# Side-chain changes in a minibinder against a two-component response regulator

The target, a two-component system response regulator from Actinomycetota, has the sequence: MVREGLRRALETRQSFSIYEASSIDEARAQIARVNPNLLILDINLPDGSGLEIAQWVRSLSQSVAIVILTLNEKDEFVIAAMKAGASAFVNKSAPLADFLAAVDHALLSPATFSAQDLAGALNRKTETFGLSQRELQILATLHMGQPLKELSASLFISESTLKTHLNTIYRKLEVSNRTQAVKKAQQSGLSE

The starting design, a 64-residue minibinder, has the sequence: MEITEREEYTYTADEDGETIEIITYTTIRDGNRTVDLEFRQRLREDRDGSRSFRISMRITITEN

The two are predicted to dock like this:
């Protein structure tokens, strides 16, 4: 079922001729007939994945804006949407303003990809020992050998704050000191 | 103090597998001091299912 508020918002912002499809087969027929410059696709369709449509259209055109709109924000779907050549990935439960912004960006830059948490999705696909993005950033600097006072200054945090982060990092890595943390990070690809 | 941040990503695929890279650029300005952080996250997945993940950080400090 198409959300009435979403349709009205699109019609208000721009003169769109809106065409709807409820299956992959119907979508292929409509796309071939209409040659749209914007696709808004759900991943889950009765006869397969909407990402199949995205891949097909992207193989034919780099100028079509492709927005994936879905209730399911699992990391595997965000990454799959990027690989399919989508322009944006948006959760159906997101604020309407976020959806409209994603559509505007996709129309201006259809060959690029945007999603709210692509970095997080990538990190969760790999072994990061439960480290946060900030903790990974700090861990990646430790091999440089700077004294903690200098490192904290360059990261614009107090030395006390840096030590608190390090204690958390050591606990999550199950190590006791900086030398052990750097070694484990290098073995795991989390440091140079 | 002013902090700005942006992300760039690349995706490439070849006959042996695929690579995703995200670069997060952070600029911190405080007085006459500027710190630029470049954080790279790179995932390589080969067609045989092997994965390698690499991160790195570059810090550049400019003071006028």
């Amino acid at each position: 079922m198409v959300r009435e508020g979403l349709r009205r918002a699109l019609e208000t912002r721009q003169s769109f001729s809106i065409y709807e499809a409820s299956s992959i087969d119907e979508a292929r027929a409509q796309i071939a007939r209409v040659n749209p410059n914007l696709l808004i696709l759900d991943i889950n369709l009765p006869d397969g994945s909407g990402l199949e449509i995205a891949q097909w259209v992207r193989s034919l055109s780099q100028s079509v804006a492709i927005v994936i709109l879905t209730l399911n924000e699992k990391d595997e779907f965000v990454i799959a949407a990027m690989k399919a050549g989508a322009s944006a990935f948006v959760n159906k439960s997101a604020p309407l303003a976020d959806f409209l912004a994603a559509v505007d960006h996709a129309l201006l830059s259809p060959a690029t990809f945007s999603a709210q948490d692509l970095a997080g999705a990538l990190n969760r696909k790999t072994e990061t020992f439960g480290l946060s993005q900030r903790e990974l950033q700090i861990l990646a600097t430790l091999h440089m050998g700077q004294p903690l006072k200098e490192l904290s200054a360059s990261l614009f945090i107090s030395e006390s704050t840096l030590k608190t982060h390090l204690n958390t990092i050591y606990r999550k890595l199950e190590v006791s000191n900086r030398t052990q943390a750097v070694k484990k990070a290098q073995q795991s690809g989390l440091s140079e | 103090m002013e902090i700005t941040e942006r992300e760039e990503y690349t995706y490439t695929a070849d006959e042996d597998g695929e690579t995703i890279e995200i670069i997060t650029y952070t600029t911190i300005r405080d007085g006459n001091r500027t710190v630029d952080l470049e954080f790279r996250q790179r995932l390589r997945e080969d067609r045989d299912g092997s994965r390698s993940f690499r991160i790195s950080m570059r810090i550049t400090i400019t003071e006028n």

The binder lays four strands across a largely helical site. Strands 1 and 2 meet target M82, K83, F113 and L118, while strands 3 and 4 run from L122 and T126 past L136 and Q137 to S154 and L155. Throughout, residues numbered up to 64 are the binder's, and higher numbers are the target's. All structures and binding effects described here are computed, not measured.

## E7D/Y9S/I20V

In the starting design, E7 grazes target A119, Y9 lies against F113 and L118, and I20 against M82 and L122. These changes seem not to matter for predicted binding, and the starting design remains the current lead. D7 has no stable partner, V20 keeps only M82, and S9 hydrogen-bonds to the F113 backbone, which may offset the lost packing.

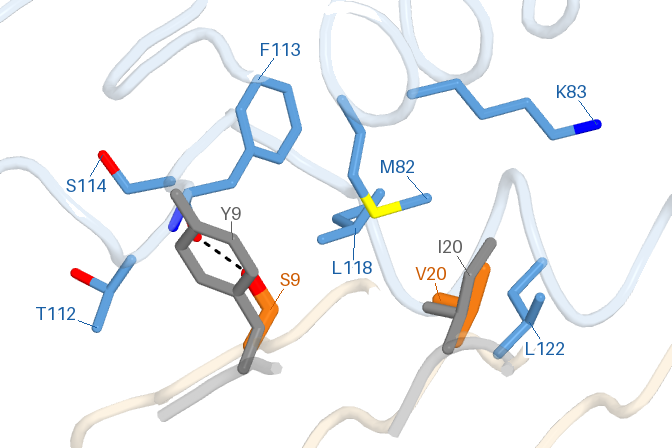
Y9S and I20V near target M82, F113 and L122, with old side chains in gray, new ones in orange and target residues in blue. The close-ups each come from a single predicted structure, whose polar contacts are dashed; the text counts only contacts that most of the models share.

## D30N/F39N/F53N

D30 touches target F156, F39 covers Q133, L136 and Q137, and F53 meets T126 and L190. The variant is predicted to perform worse than the current lead and cannot be placed reliably. Replacing two aromatic rings with small amides plausibly removes too much nonpolar surface.

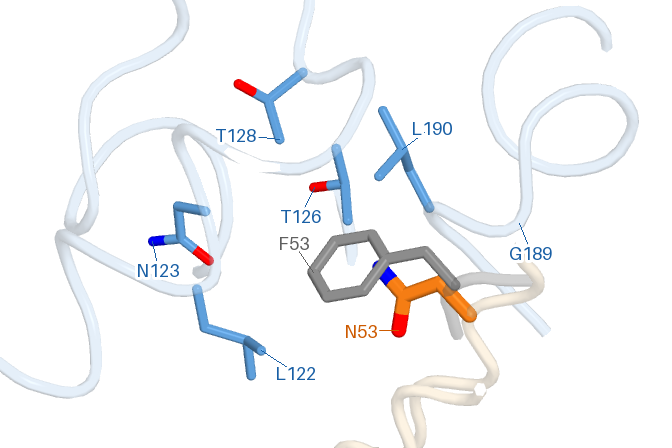
F53N near target T126 and L190, with the variant laid onto the earlier design's pose.

## Y9K/D30L/L43Q

Y9 rests on target F113 and L118, D30 on F156, and L43 on L122, K125 and T126. The model says this combination weakens the interface. Its binding geometry is uncertain, but lysine and glutamine would bring polar groups to two largely nonpolar patches.

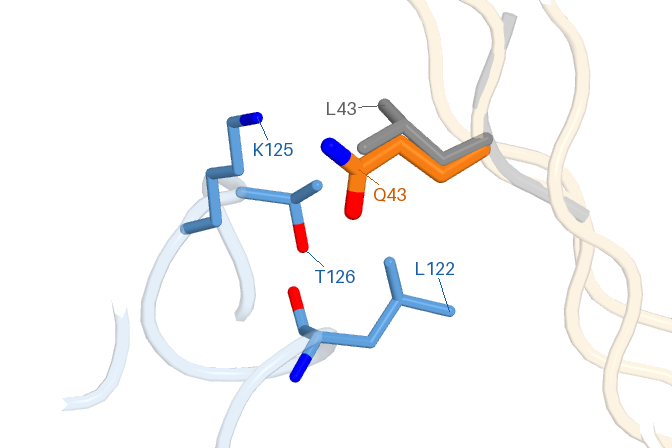
L43Q near target L122, K125 and T126, with the variant laid onto the earlier design's pose.

## L43Q/R51I/F53R

L43 and F53 both touch target T126, while R51 hydrogen-bonds to the K125 backbone and lies near that lysine's like charge. Under these changes, predicted binding is worse, again without a dependable pose. Any relief from removing the charge at 51 may be outweighed by the polar residues at 43 and 53.

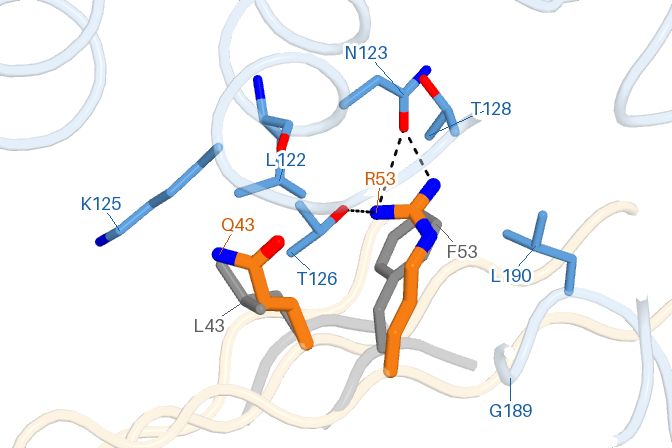
F53R and L43Q near target L122, T126 and L190.

## M1F/Y9I/Y11Q

M1 contacts target F156, Y9 contacts F113 and L118, and Y11 lies over M82 and K83. The changes seem to hurt predicted binding. Strand 1 loses both aromatic rings, a possible cause, although the model settles on no arrangement that could confirm it.

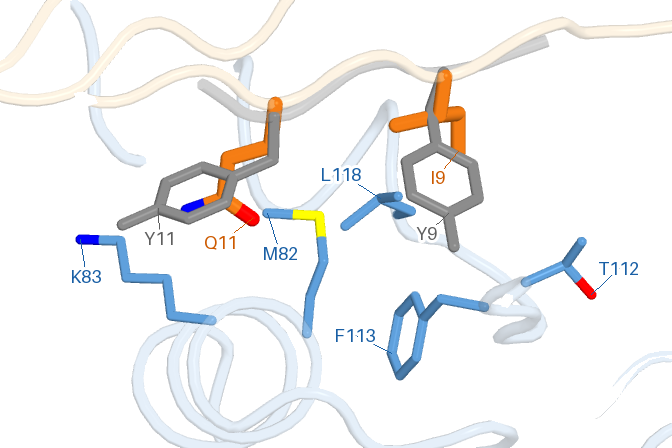
Y9I and Y11Q near target M82, K83 and F113, with the variant laid onto the earlier design's pose.

## L37W/L43F

L37 touches target L155, and L43 sits against L122, K125 and T126. This variant is predicted to outperform the starting design and becomes the current lead. W37 keeps L155 and adds a hydrogen bond to the S154 backbone, while F43 spans L122, N123 and T126. The larger rings probably cover the helical surface more fully, though their contributions cannot be separated.

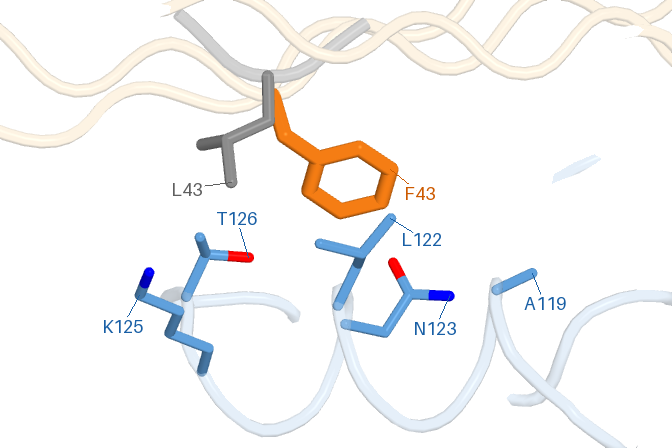
L43F near target L122, N123 and T126.

## Y11F/A13R/F53L

Y11 lies over target M82 and K83, A13 has no lasting contact, and F53 now reaches T126, T128, L136 and L190. The model says these changes strengthen the interface, and all three are carried forward. F11 keeps the same partners, R13 finds none, and L53 retains only L190. E45 loses its salt bridge to K125, and R51 its hydrogen bond there. The contacts do not explain the gain.

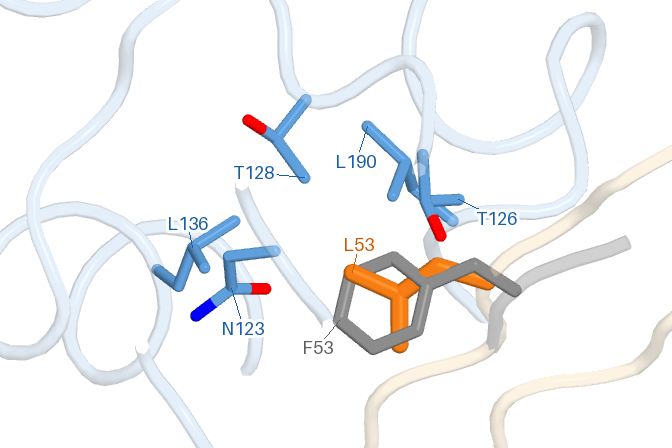
F53L near target T126, L136 and L190.

## Y9M/W37D/F39R

Y9 meets target F113 and L118. W37 lies against R134 and L155 and bonds to the S154 backbone, while F39 covers L136 and Q137. With these changes, predicted binding is far worse, and no reliable pose emerges. Charged groups at 37 and 39 are probably costly to bury against the two leucines.

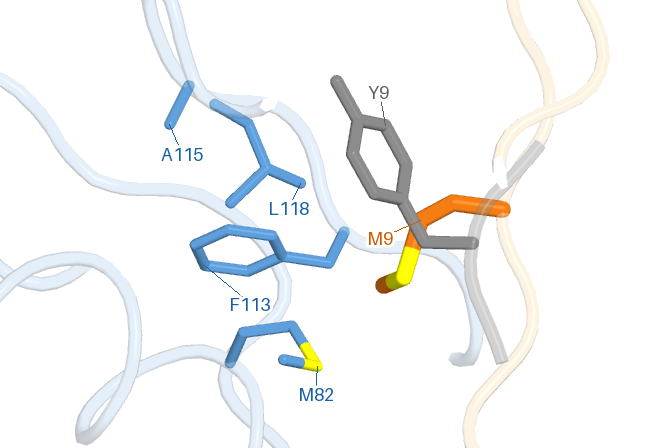
Y9M near target M82, F113 and L118.

## F11L/F39M/I59W

F11 touches target M82 and K83, F39 touches L136 and Q137, and I59 touches S154. The combination seems to hurt predicted binding. W59 reaches further, to T141, M144, Q146 and L151, and M39 keeps its partners, but L11 loses M82 and I55 leaves A140. The wider reach at 59 apparently fails to compensate for poorer fit elsewhere.

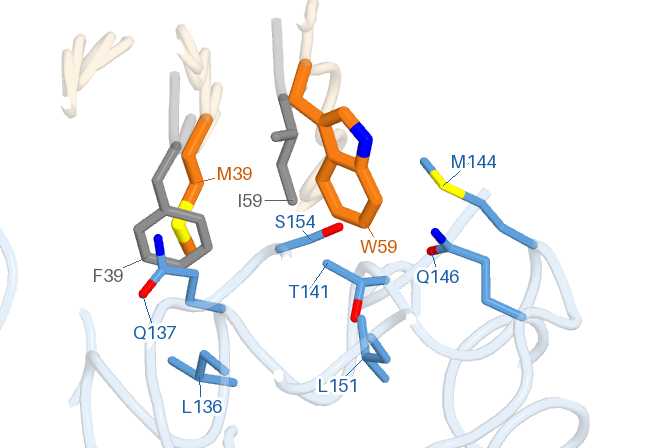
I59W and F39M near target L136, Q137, M144 and S154.

## M1H/I59T

M1 rests against target F156, and I59 against S154. The variant is predicted to do better than the current lead and replaces it. Both new residues keep those partners, while I61 gains S154 and V35 loses F156. Threonine may sit comfortably beside a serine, but the contacts offer no clear explanation.

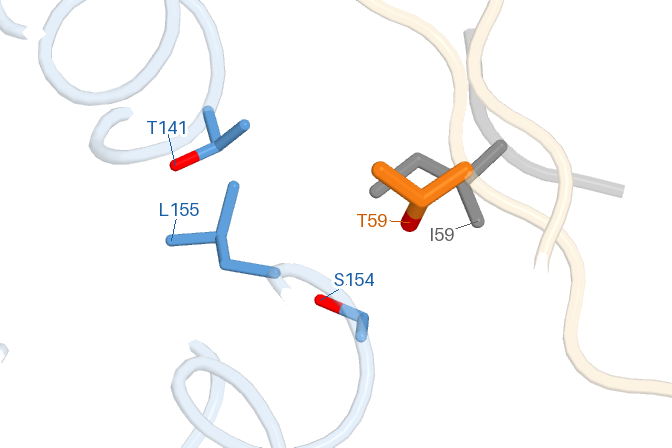
I59T near target T141, S154 and L155.

## Y9L/I22M/Q41E

Y9 now contacts target M82, T112 and F113 and bonds to the F113 backbone. I22 meets L118, A119 and L122, and Q41 hydrogen-bonds to N123. The model rates the interface about the same, so the current lead stays. L9 lies against M82, F113 and L118, M22 loses L122, and E41 only brushes the target. Neither hydrogen bond from the old side chains appears essential in this setting.

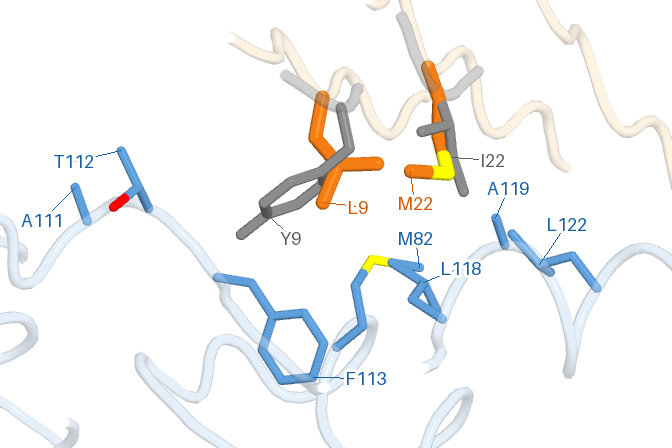
Y9L and I22M near target F113, L118 and A119.

## E45V/R51I/T59I

E45 has no persistent partner, R51 lies against the like-charged target K125, and T59 touches S154. Under these changes, predicted binding is better, and the variant becomes the current lead. V45 meets M82 and K83, I51 covers L122, K125 and T126, and the restored I59 keeps S154. F11 shifts toward T112 and F113, and R13 bonds to the M82 backbone.

Replacing an unpaired charge and a repulsive one with nonpolar packing is the likely benefit. The earlier predicted loss with R51I may therefore reflect its companions, L43Q and F53R.

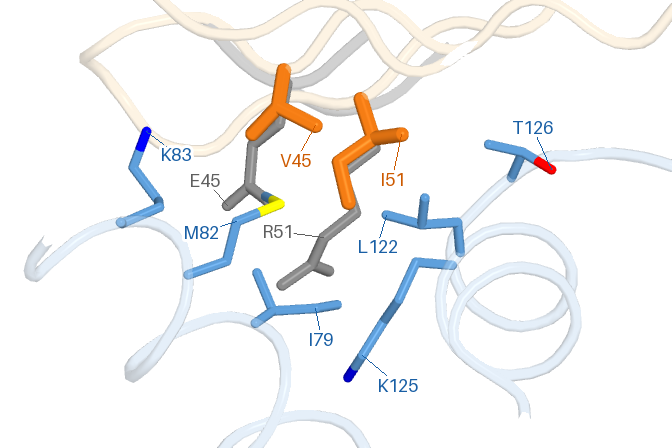
R51I and E45V near target M82, K83, L122 and K125, with the old binder laid onto the new pose.

## I20L/L53H

I20 sits among target M82, L118 and L122, and L53 touches T126. The pair seems to hurt predicted binding severely. The pose shifts: L20 keeps only M82, H53 scarcely reaches T126, and F11 leaves T112 and F113. Either leucine's different branching or histidine's polarity could unsettle the fit.

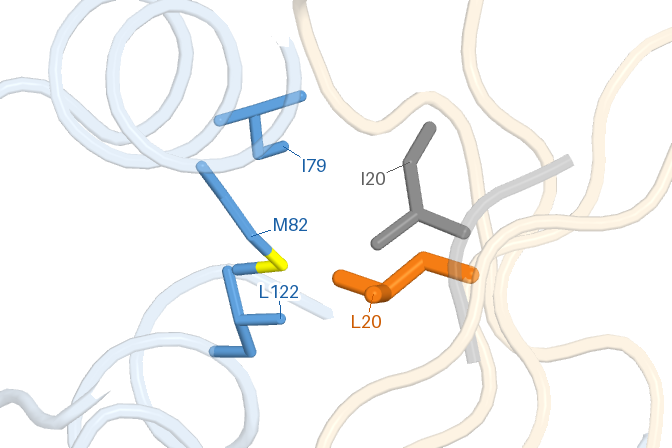
I20L near target I79, M82 and L122, with the old binder laid onto the new pose.

## F11Y/M57L

F11 contacts target M82, T112 and F113, while M57 lies along Q137, A140 and T141. The variant is predicted to perform far worse than the current lead. Y11 keeps its partners, but L57 loses A140, and both the Y9 hydrogen bond and the E18 salt bridge to K83 disappear. Branched leucine may follow this helix less well than flexible methionine, or the added hydroxyl may disturb strand 1.

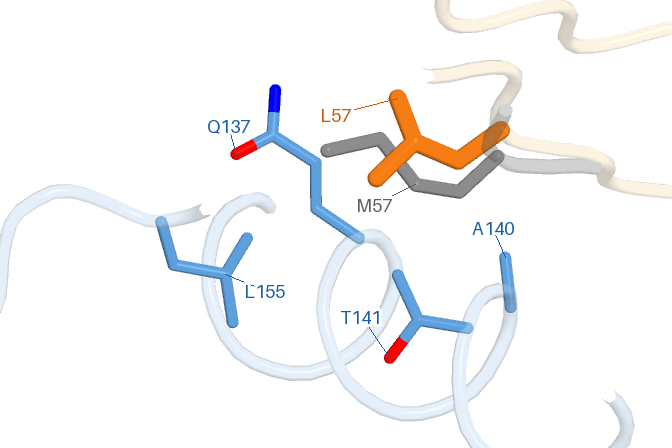
M57L near target Q137, A140 and T141.

## F11Y/W37Q/F43S

F11 meets target M82, T112 and F113; W37 meets R134, S154 and L155; and F43 meets L122, N123 and T126. The model says these changes weaken the interface. Y11 keeps its contacts, S43 retains only L122, and Q37 preserves the bond to the S154 backbone but not the packing. That bond alone seems unable to stand in for tryptophan's broad surface.

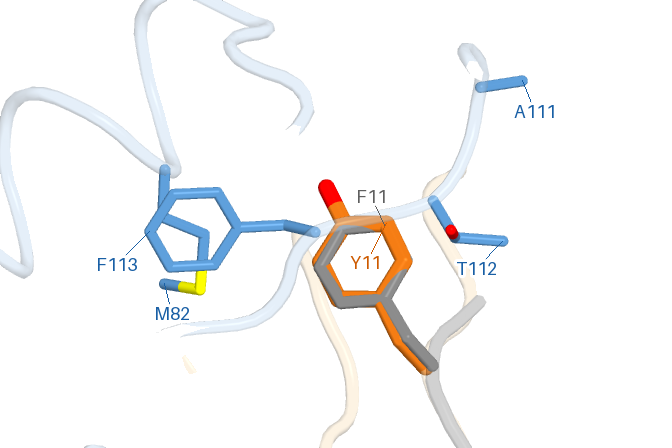
F11Y near target M82, T112 and F113.

## E18S/F39L/D46A

E18 forms a salt bridge with target K83, the D46 backbone hydrogen-bonds to the same lysine, and F39 covers L136 and Q137. Under these changes, predicted binding is worse. None of the new residues holds a stable contact, suggesting that the K83 interactions, the ring at 39, or both contribute.

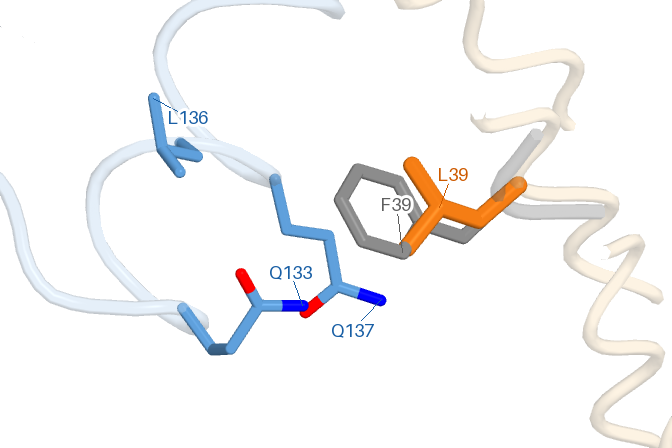
F39L near target Q133, L136 and Q137.

## F11Y/L53A

F11 lies against target M82, T112 and F113, and L53 against T126. These changes seem to hurt predicted binding, so the current lead stands. A53 still touches T126, but Y11 keeps only M82, and Y9 loses its bond to F113. Every variant with F11Y is predicted to be weaker, which casts suspicion on the hydroxyl, although that change never appears alone.

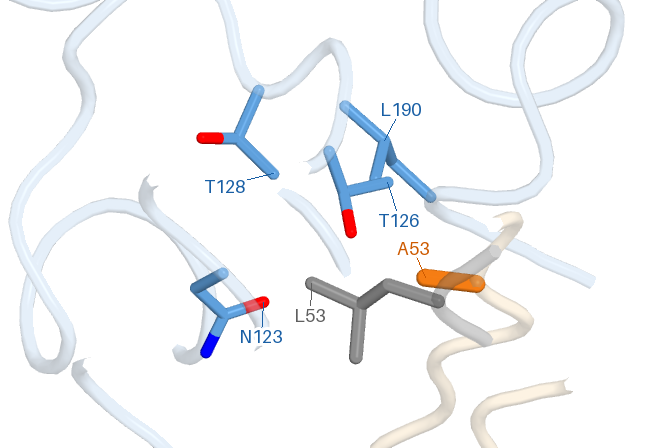
L53A near target N123, T126 and L190.

## The final design

The best design overall carries M1H/Y11F/A13R/L37W/L43F/E45V/R51I/F53L, with position 59 back at isoleucine. It is predicted to bind far better than the starting design, and its interface is modelled with confidence.

Its sequence is: HEITEREEYTFTRDEDGETIEIITYTTIRDGNRTVDWEFRQRFRVDRDGSISLRISMRITITEN

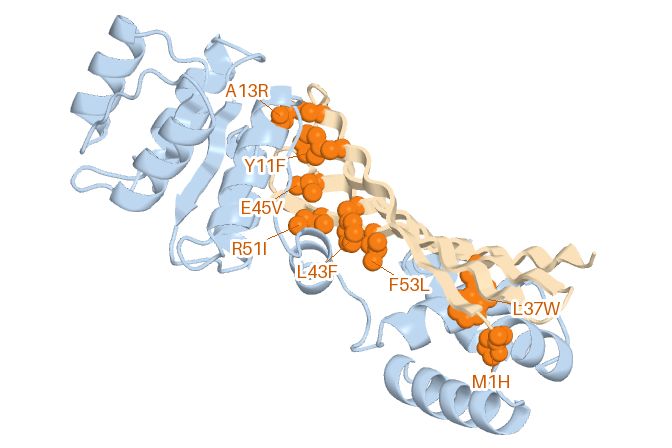
The final complex, with the target in pale blue, the binder in pale orange and side chains that differ from the start as orange spheres.

## What this target wants from a binder

The predictions favor a broad nonpolar face with polar anchors, although every variant combines changes, so individual preferences remain inferences. On strand 3, they favor aromatics: W37 against target R134 and L155, F39 over L136 and Q137, and F43 on L122, N123 and T126. Aliphatic side chains suit the surroundings, with I51 beside K125, L53 at T126, I55 at L136 and L190, and a flexible M57 along Q137 and A140.

Around target M82, the predictions favor F11, I20 and V45, with E18 pairing with K83 and R13 bonding to the M82 backbone. Position 9 appears more tolerant, and position 59 accommodates either isoleucine or threonine.

The predictions disfavor small, polar or charged replacements at 37, 39, 43 and 53, and probably a positive charge beside target K125. Even conservative changes such as F11Y, I20L and M57L call for caution, since each appears in a variant with a large predicted loss.